Designing a minibinder for an alphaproteobacterial aldolase

A phenylalanine sits among charged side chains on a helical face of the target, an aldolase from Alphaproteobacteria. A 73-residue binder lies against this face. All structures and effects described here come from computation, not measurement, and real binding may differ.

Target sequence: MNTFDERKKGFESKYQRDQEVEFKVRANRNKLLAQWAAEILNPENIDEYIKEVRVSDLEKPGDDDIIDKLINDFEKKSVNISKEEIINKIELFESEARSIVSKQS

Starting binder: SLDEELRELIREFIKEFRKAPGEEIKELLKEAKEEFEEALEENGEDLADNPAINYFILMVAQVEEMIEEEENQ

Each design makes one substitution in the baseline, the best binder so far.

1. Could you check whether M66D gives the target a stronger partner than the baseline? Prediction: no, a much weaker one. Met66, on binder helix 3, rests against target Arg54. Aspartate could in principle pair with arginine, but no reliable pose emerges, suggesting that methionine's long nonpolar chain matters more.

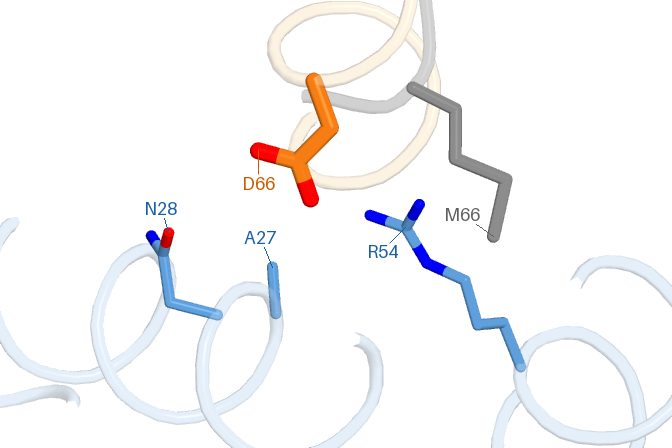
M66D overlaid on the baseline pose near target Ala27, Asn28 and Arg54, with the old side chain gray, the new one orange and target residues blue. The close-ups each come from a single predicted structure, whose polar contacts are dashed; the discussion ignores those that don't recur across predictions.

2. What does E69D do to affinity for the target? Prediction: it raises it. Both acids, near the end of binder helix 3, form salt bridges with target Lys31 and Arg54. The unchanged contacts do not explain the gain, though the shorter chain may lose less freedom on binding. E69D joins the baseline.

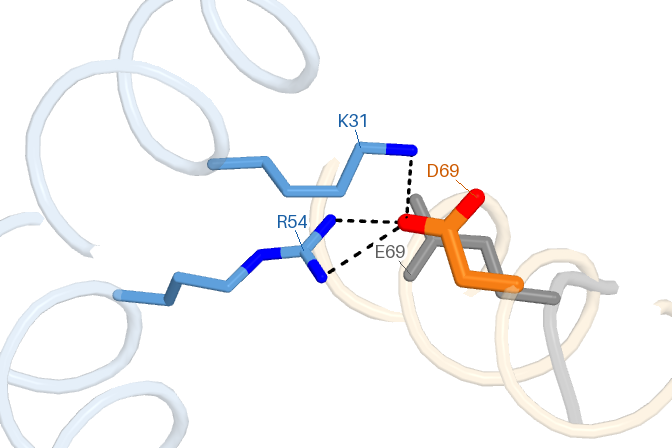
E69D beside target Lys31 and Arg54.

3. Does R18N weaken or strengthen the binder's grip? Prediction: it weakens it. Arg18, on binder helix 1, lies against target Val55, which the shorter asparagine only grazes. Binder Phe17 also loses target Leu58, so reduced packing may be responsible.

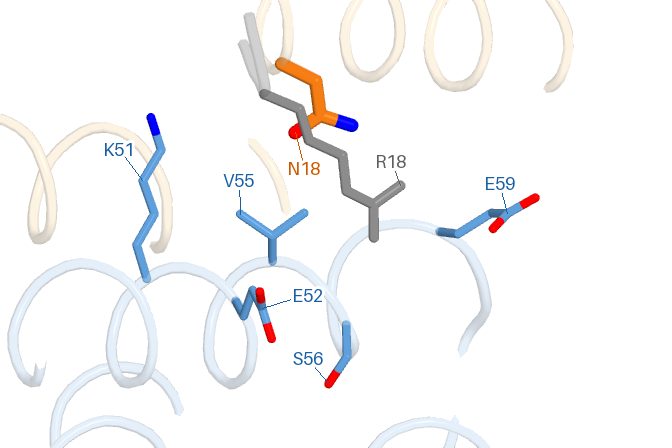
R18N near target Glu52, Val55 and Glu59.

4. Does D69S make a stronger partner? Prediction: no, a weaker one. Serine offers one hydrogen bond to target Arg54 in place of salt bridges to Lys31 and Arg54, and the pose shifts. This basic pair appears to prefer a negative charge.

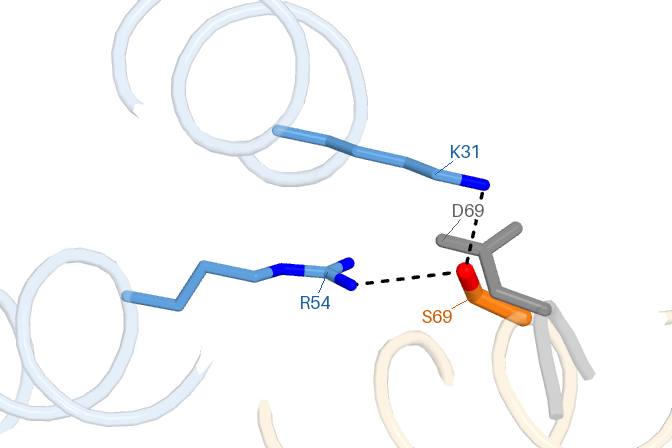
D69S beside target Lys31 and Arg54.

5. How does F17K affect affinity? Prediction: it reduces it sharply. Phe17, on binder helix 1, covers target Lys51, Val55 and Leu58. With lysine, the binder finds no dependable placement, plausibly because a positive charge suits neither the nonpolar patch nor Lys51.

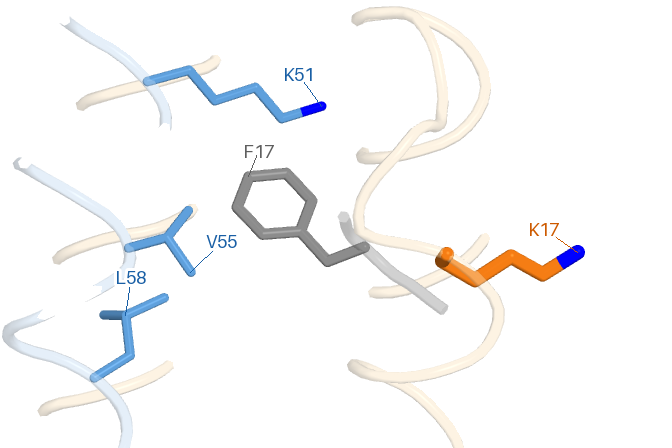
F17K overlaid on the baseline pose near target Lys51, Val55 and Leu58.

6. Does F17L loosen or tighten the grip? Prediction: it tightens it. Leucine keeps the backbone hydrogen bond to target Lys51 and the contact with Val55, but gives up Leu58. The pose shifts, bringing binder Lys33 and Phe36 onto target Phe4. A smaller nonpolar residue may let the binder seat better. F17L is carried forward.

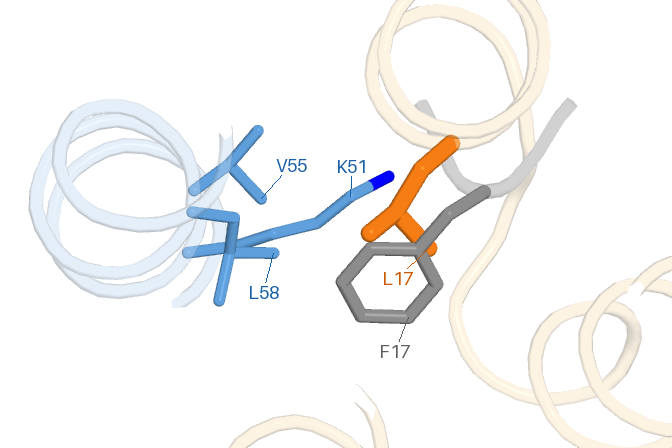
F17L beside target Lys51, Val55 and Leu58.

7. Does the target gain a stronger partner with A61V? Prediction: yes, a stronger one. Ala61, on binder helix 3, touches target Phe23, and valine reaches Lys24 as well. Binder Tyr55 and Gln62 also meet Phe23, suggesting a snugger fit around that ring. A61V enters the baseline.

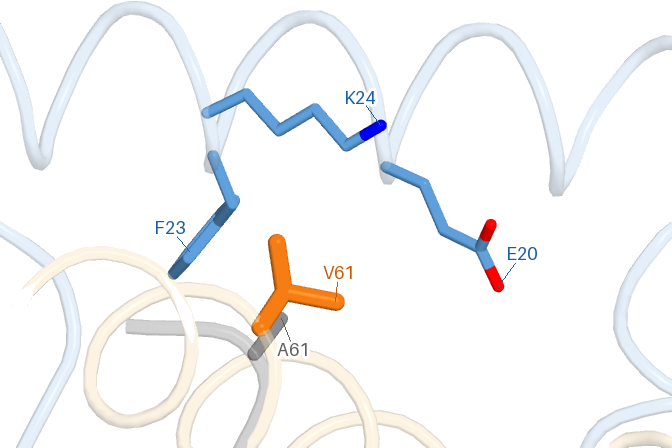
A61V beside target Glu20, Phe23 and Lys24.

8. What happens to affinity with I57L? Prediction: it falls steeply. Ile57, on binder helix 3, nestles among target Phe4, Arg7, Lys8 and Phe11. Leucine contacts target Tyr15 and Phe23 instead. The two residues are the same size, so the position of the branch probably matters.

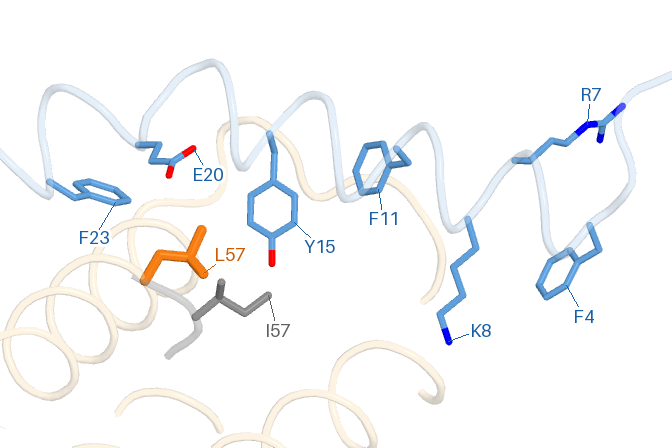
I57L among target Phe4, Arg7, Phe11, Tyr15 and Phe23.

9. Is the grip weaker or stronger with E41P? Prediction: neither, it is essentially unchanged. Glu41, on binder helix 2, only brushes target Asn2, and proline makes no lasting contact. Proline often disrupts helices, but this peripheral position seems tolerant. The baseline keeps glutamate.

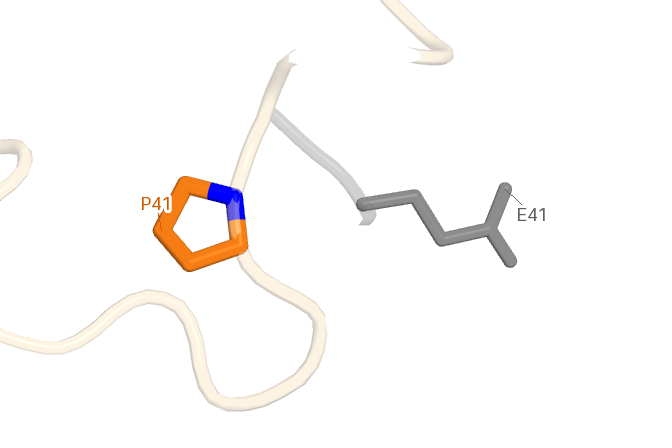
E41P, with the baseline binder overlaid on the new pose and no target residue close enough to draw.

10. Would R18K give the target a stronger partner? Prediction: no, a far weaker one. Binder Arg18 now only skims target Lys51 and Val55, whereas lysine meets Val55 and forms a salt bridge with Glu59. However, the pose shifts: binder Arg11 loses its own bridge to Glu59, and binder Lys33 and Phe36 leave target Phe4. Those losses may outweigh the local gain.

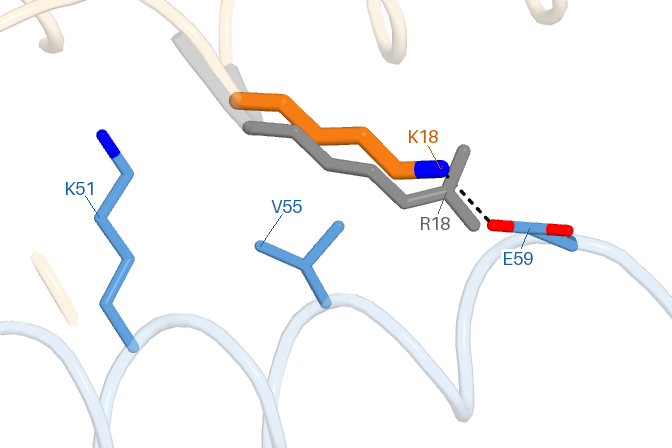
R18K near target Lys51, Val55 and Glu59.

11. What does L58K do to affinity? Prediction: it reduces it greatly. The binder's Leu58, on helix 3, sits against target Phe11, Gln19, Glu20 and Phe23. Lysine retains only Phe23 and comes close to target Arg26, so lost packing and charge repulsion probably combine.

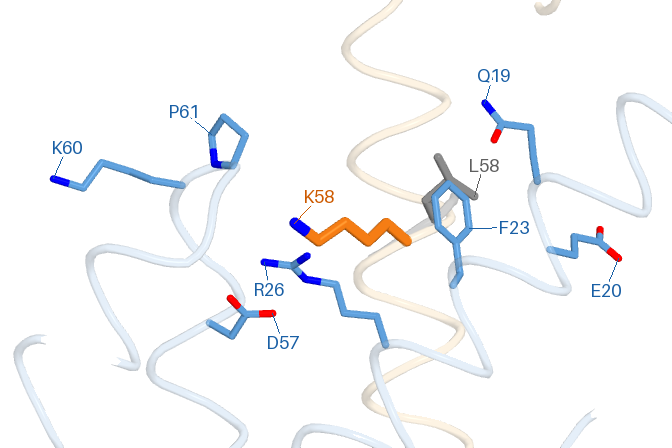
L58K near target Gln19, Glu20, Phe23 and Arg26.

12. Does I10F weaken or strengthen the hold? Prediction: it weakens it considerably. Ile10, on binder helix 1, leans on target Glu59, while phenylalanine finds no stable contact. Binder Arg11 and Ile14 also lose Glu59, although binder Arg18 picks it up. The ring may be too bulky here.

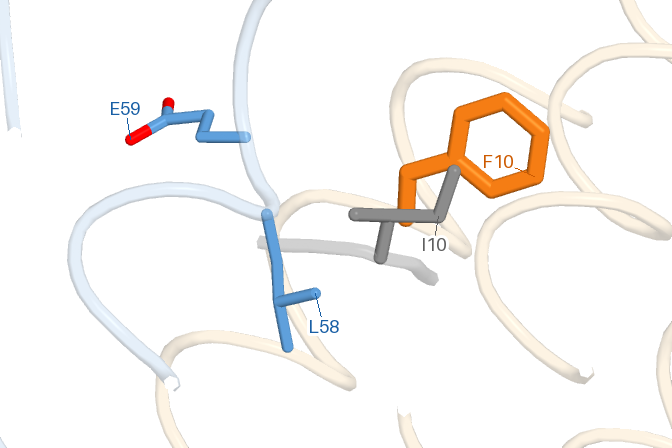
I10F near target Leu58 and Glu59.

13. Is the binder a stronger partner with D49K? Prediction: no, a much weaker one. Asp49, in the binder loop before helix 3, hardly reaches target Gln16, and lysine makes no consistent contact. The pose shifts and binder Phe36 leaves target Phe4 and Arg7. Contacts at position 49 cannot explain this, though reversing the charge may disturb the loop.

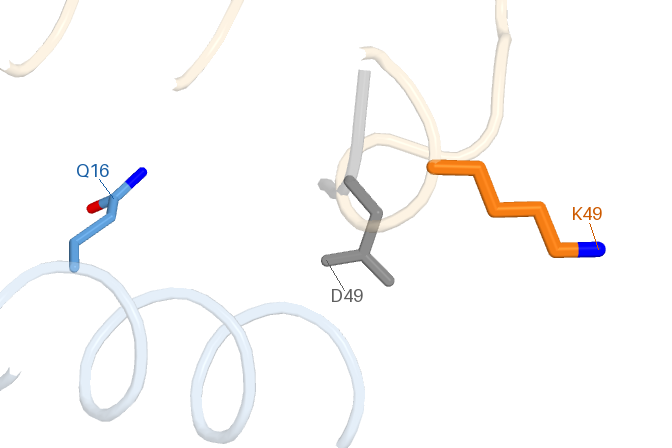
D49K near target Gln16.

14. How does affinity respond to Q62T? Prediction: it drops sharply. Gln62, on binder helix 3, spans target Phe23, Arg26, Ala27 and Leu58. Threonine keeps only Leu58, and the pose shifts. It is probably too short to bridge the two target helices.

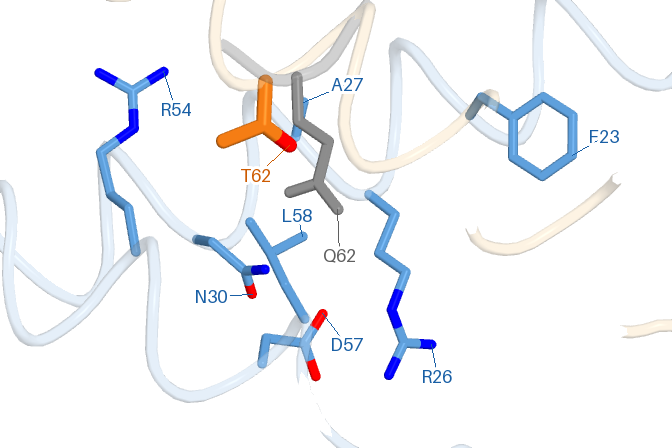
Q62T near target Phe23, Arg26, Ala27 and Leu58.

15. Does Q62V slacken or firm up the grip? Prediction: it slackens it greatly. Of glutamine's four target neighbors, valine retains only Ala27, and the pose moves again. Polar threonine and nonpolar valine both fare poorly, which suggests that their short, branched shape is the problem.

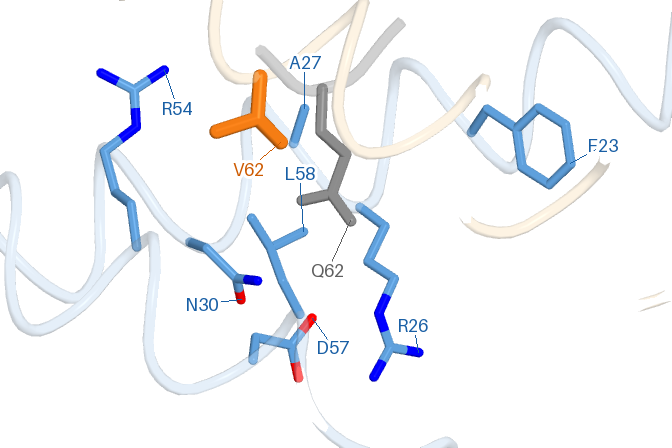
Q62V near target Phe23, Arg26, Ala27 and Leu58.

16. Could E65A provide a stronger partner? Prediction: no, a far weaker one. Glu65, on binder helix 3, lies along target Lys24 and Ala27 and hydrogen-bonds to Asn28. Alanine merely grazes target Ala27 and Arg54, while binder Tyr55 and Gln62 lose target Phe23. Glutamate's reach and polar tip probably steady this region.

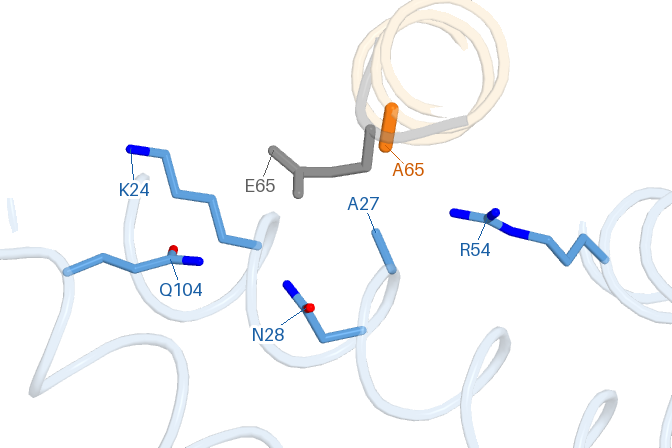
E65A near target Lys24, Ala27, Asn28 and Arg54.

17. What is the effect of I53Q on affinity? Prediction: a large reduction. Ile53, early in binder helix 3, rests on target Arg7, but glutamine has no persistent contact. Binder Ile57 also loses Arg7, and binder Leu58 loses target Phe11. A nonpolar neighbor seems to suit this arginine better.

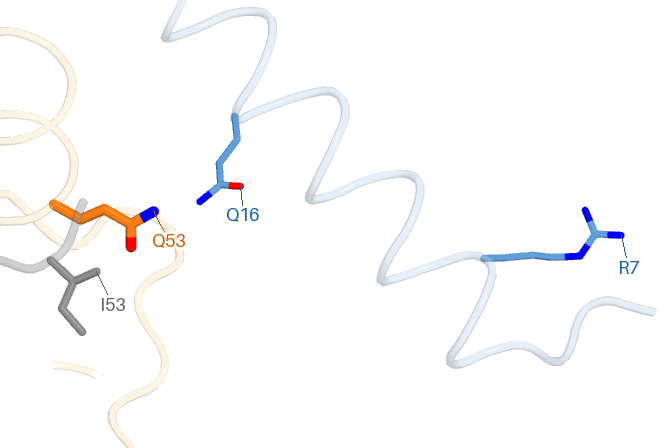
I53Q near target Arg7 and Gln16.

18. Does M59L weaken or strengthen the grip? Prediction: it weakens it substantially. Met59, on binder helix 3, presses against target Leu58, which leucine scarcely reaches. Farther away, binder Phe36 loses target Phe4 and Arg7. Methionine's longer, flexible chain may be needed to close the gap.

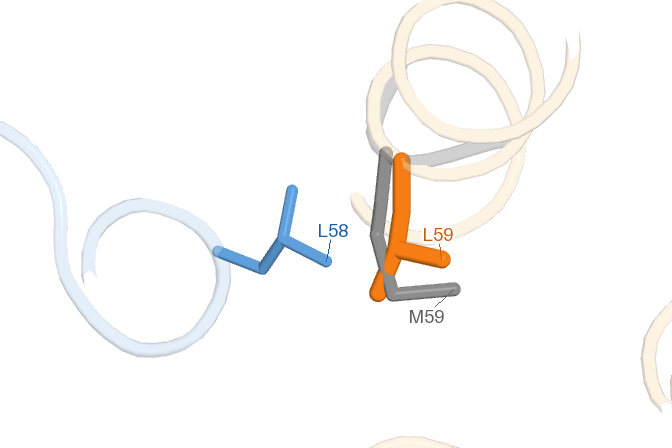
M59L beside target Leu58.

The best design overall is design 7, carrying E69D+F17L+A61V. Its interface is modelled with confidence, and it is predicted to bind far better than the starting binder.

Final binder: SLDEELRELIREFIKELRKAPGEEIKELLKEAKEEFEEALEENGEDLADNPAINYFILMVVQVEEMIEDEENQ

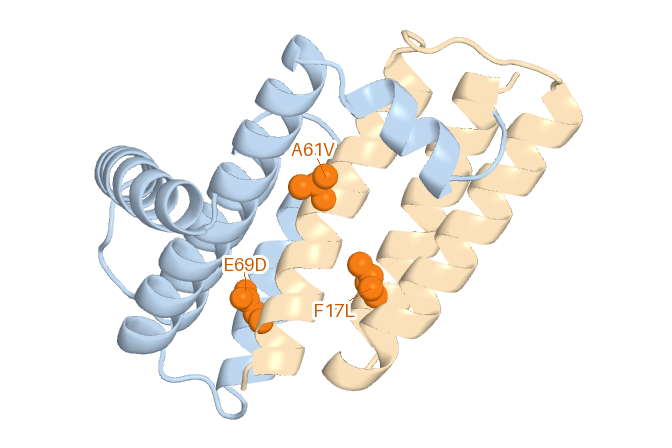
The final complex, with the target pale blue, the binder pale orange and the substituted side chains as orange spheres.

What does this target want from a binder? The predictions favor closely fitted nonpolar side chains along binder helix 3: Ile53 and Ile57 at the patch around target Arg7, Leu58 and Val61 around target Phe23, Met59 on target Leu58, and Met66 on target Arg54. They also favor long polar residues at binder positions 62 and 65, and an acid at 69, preferably aspartate, facing target Lys31 and Arg54. On binder helix 1, they prefer leucine at 17 against target Val55, with Ile10 and Arg18 retained.

The predictions discourage charges at binder positions 17, 58 and 66, lysine at 49, a bulky ring at 10, glutamine at 53, and short side chains at 62 and 65. Even conservative substitutions such as I57L, M59L and R18K carry large computed costs, so side-chain shape deserves as much attention as chemical class.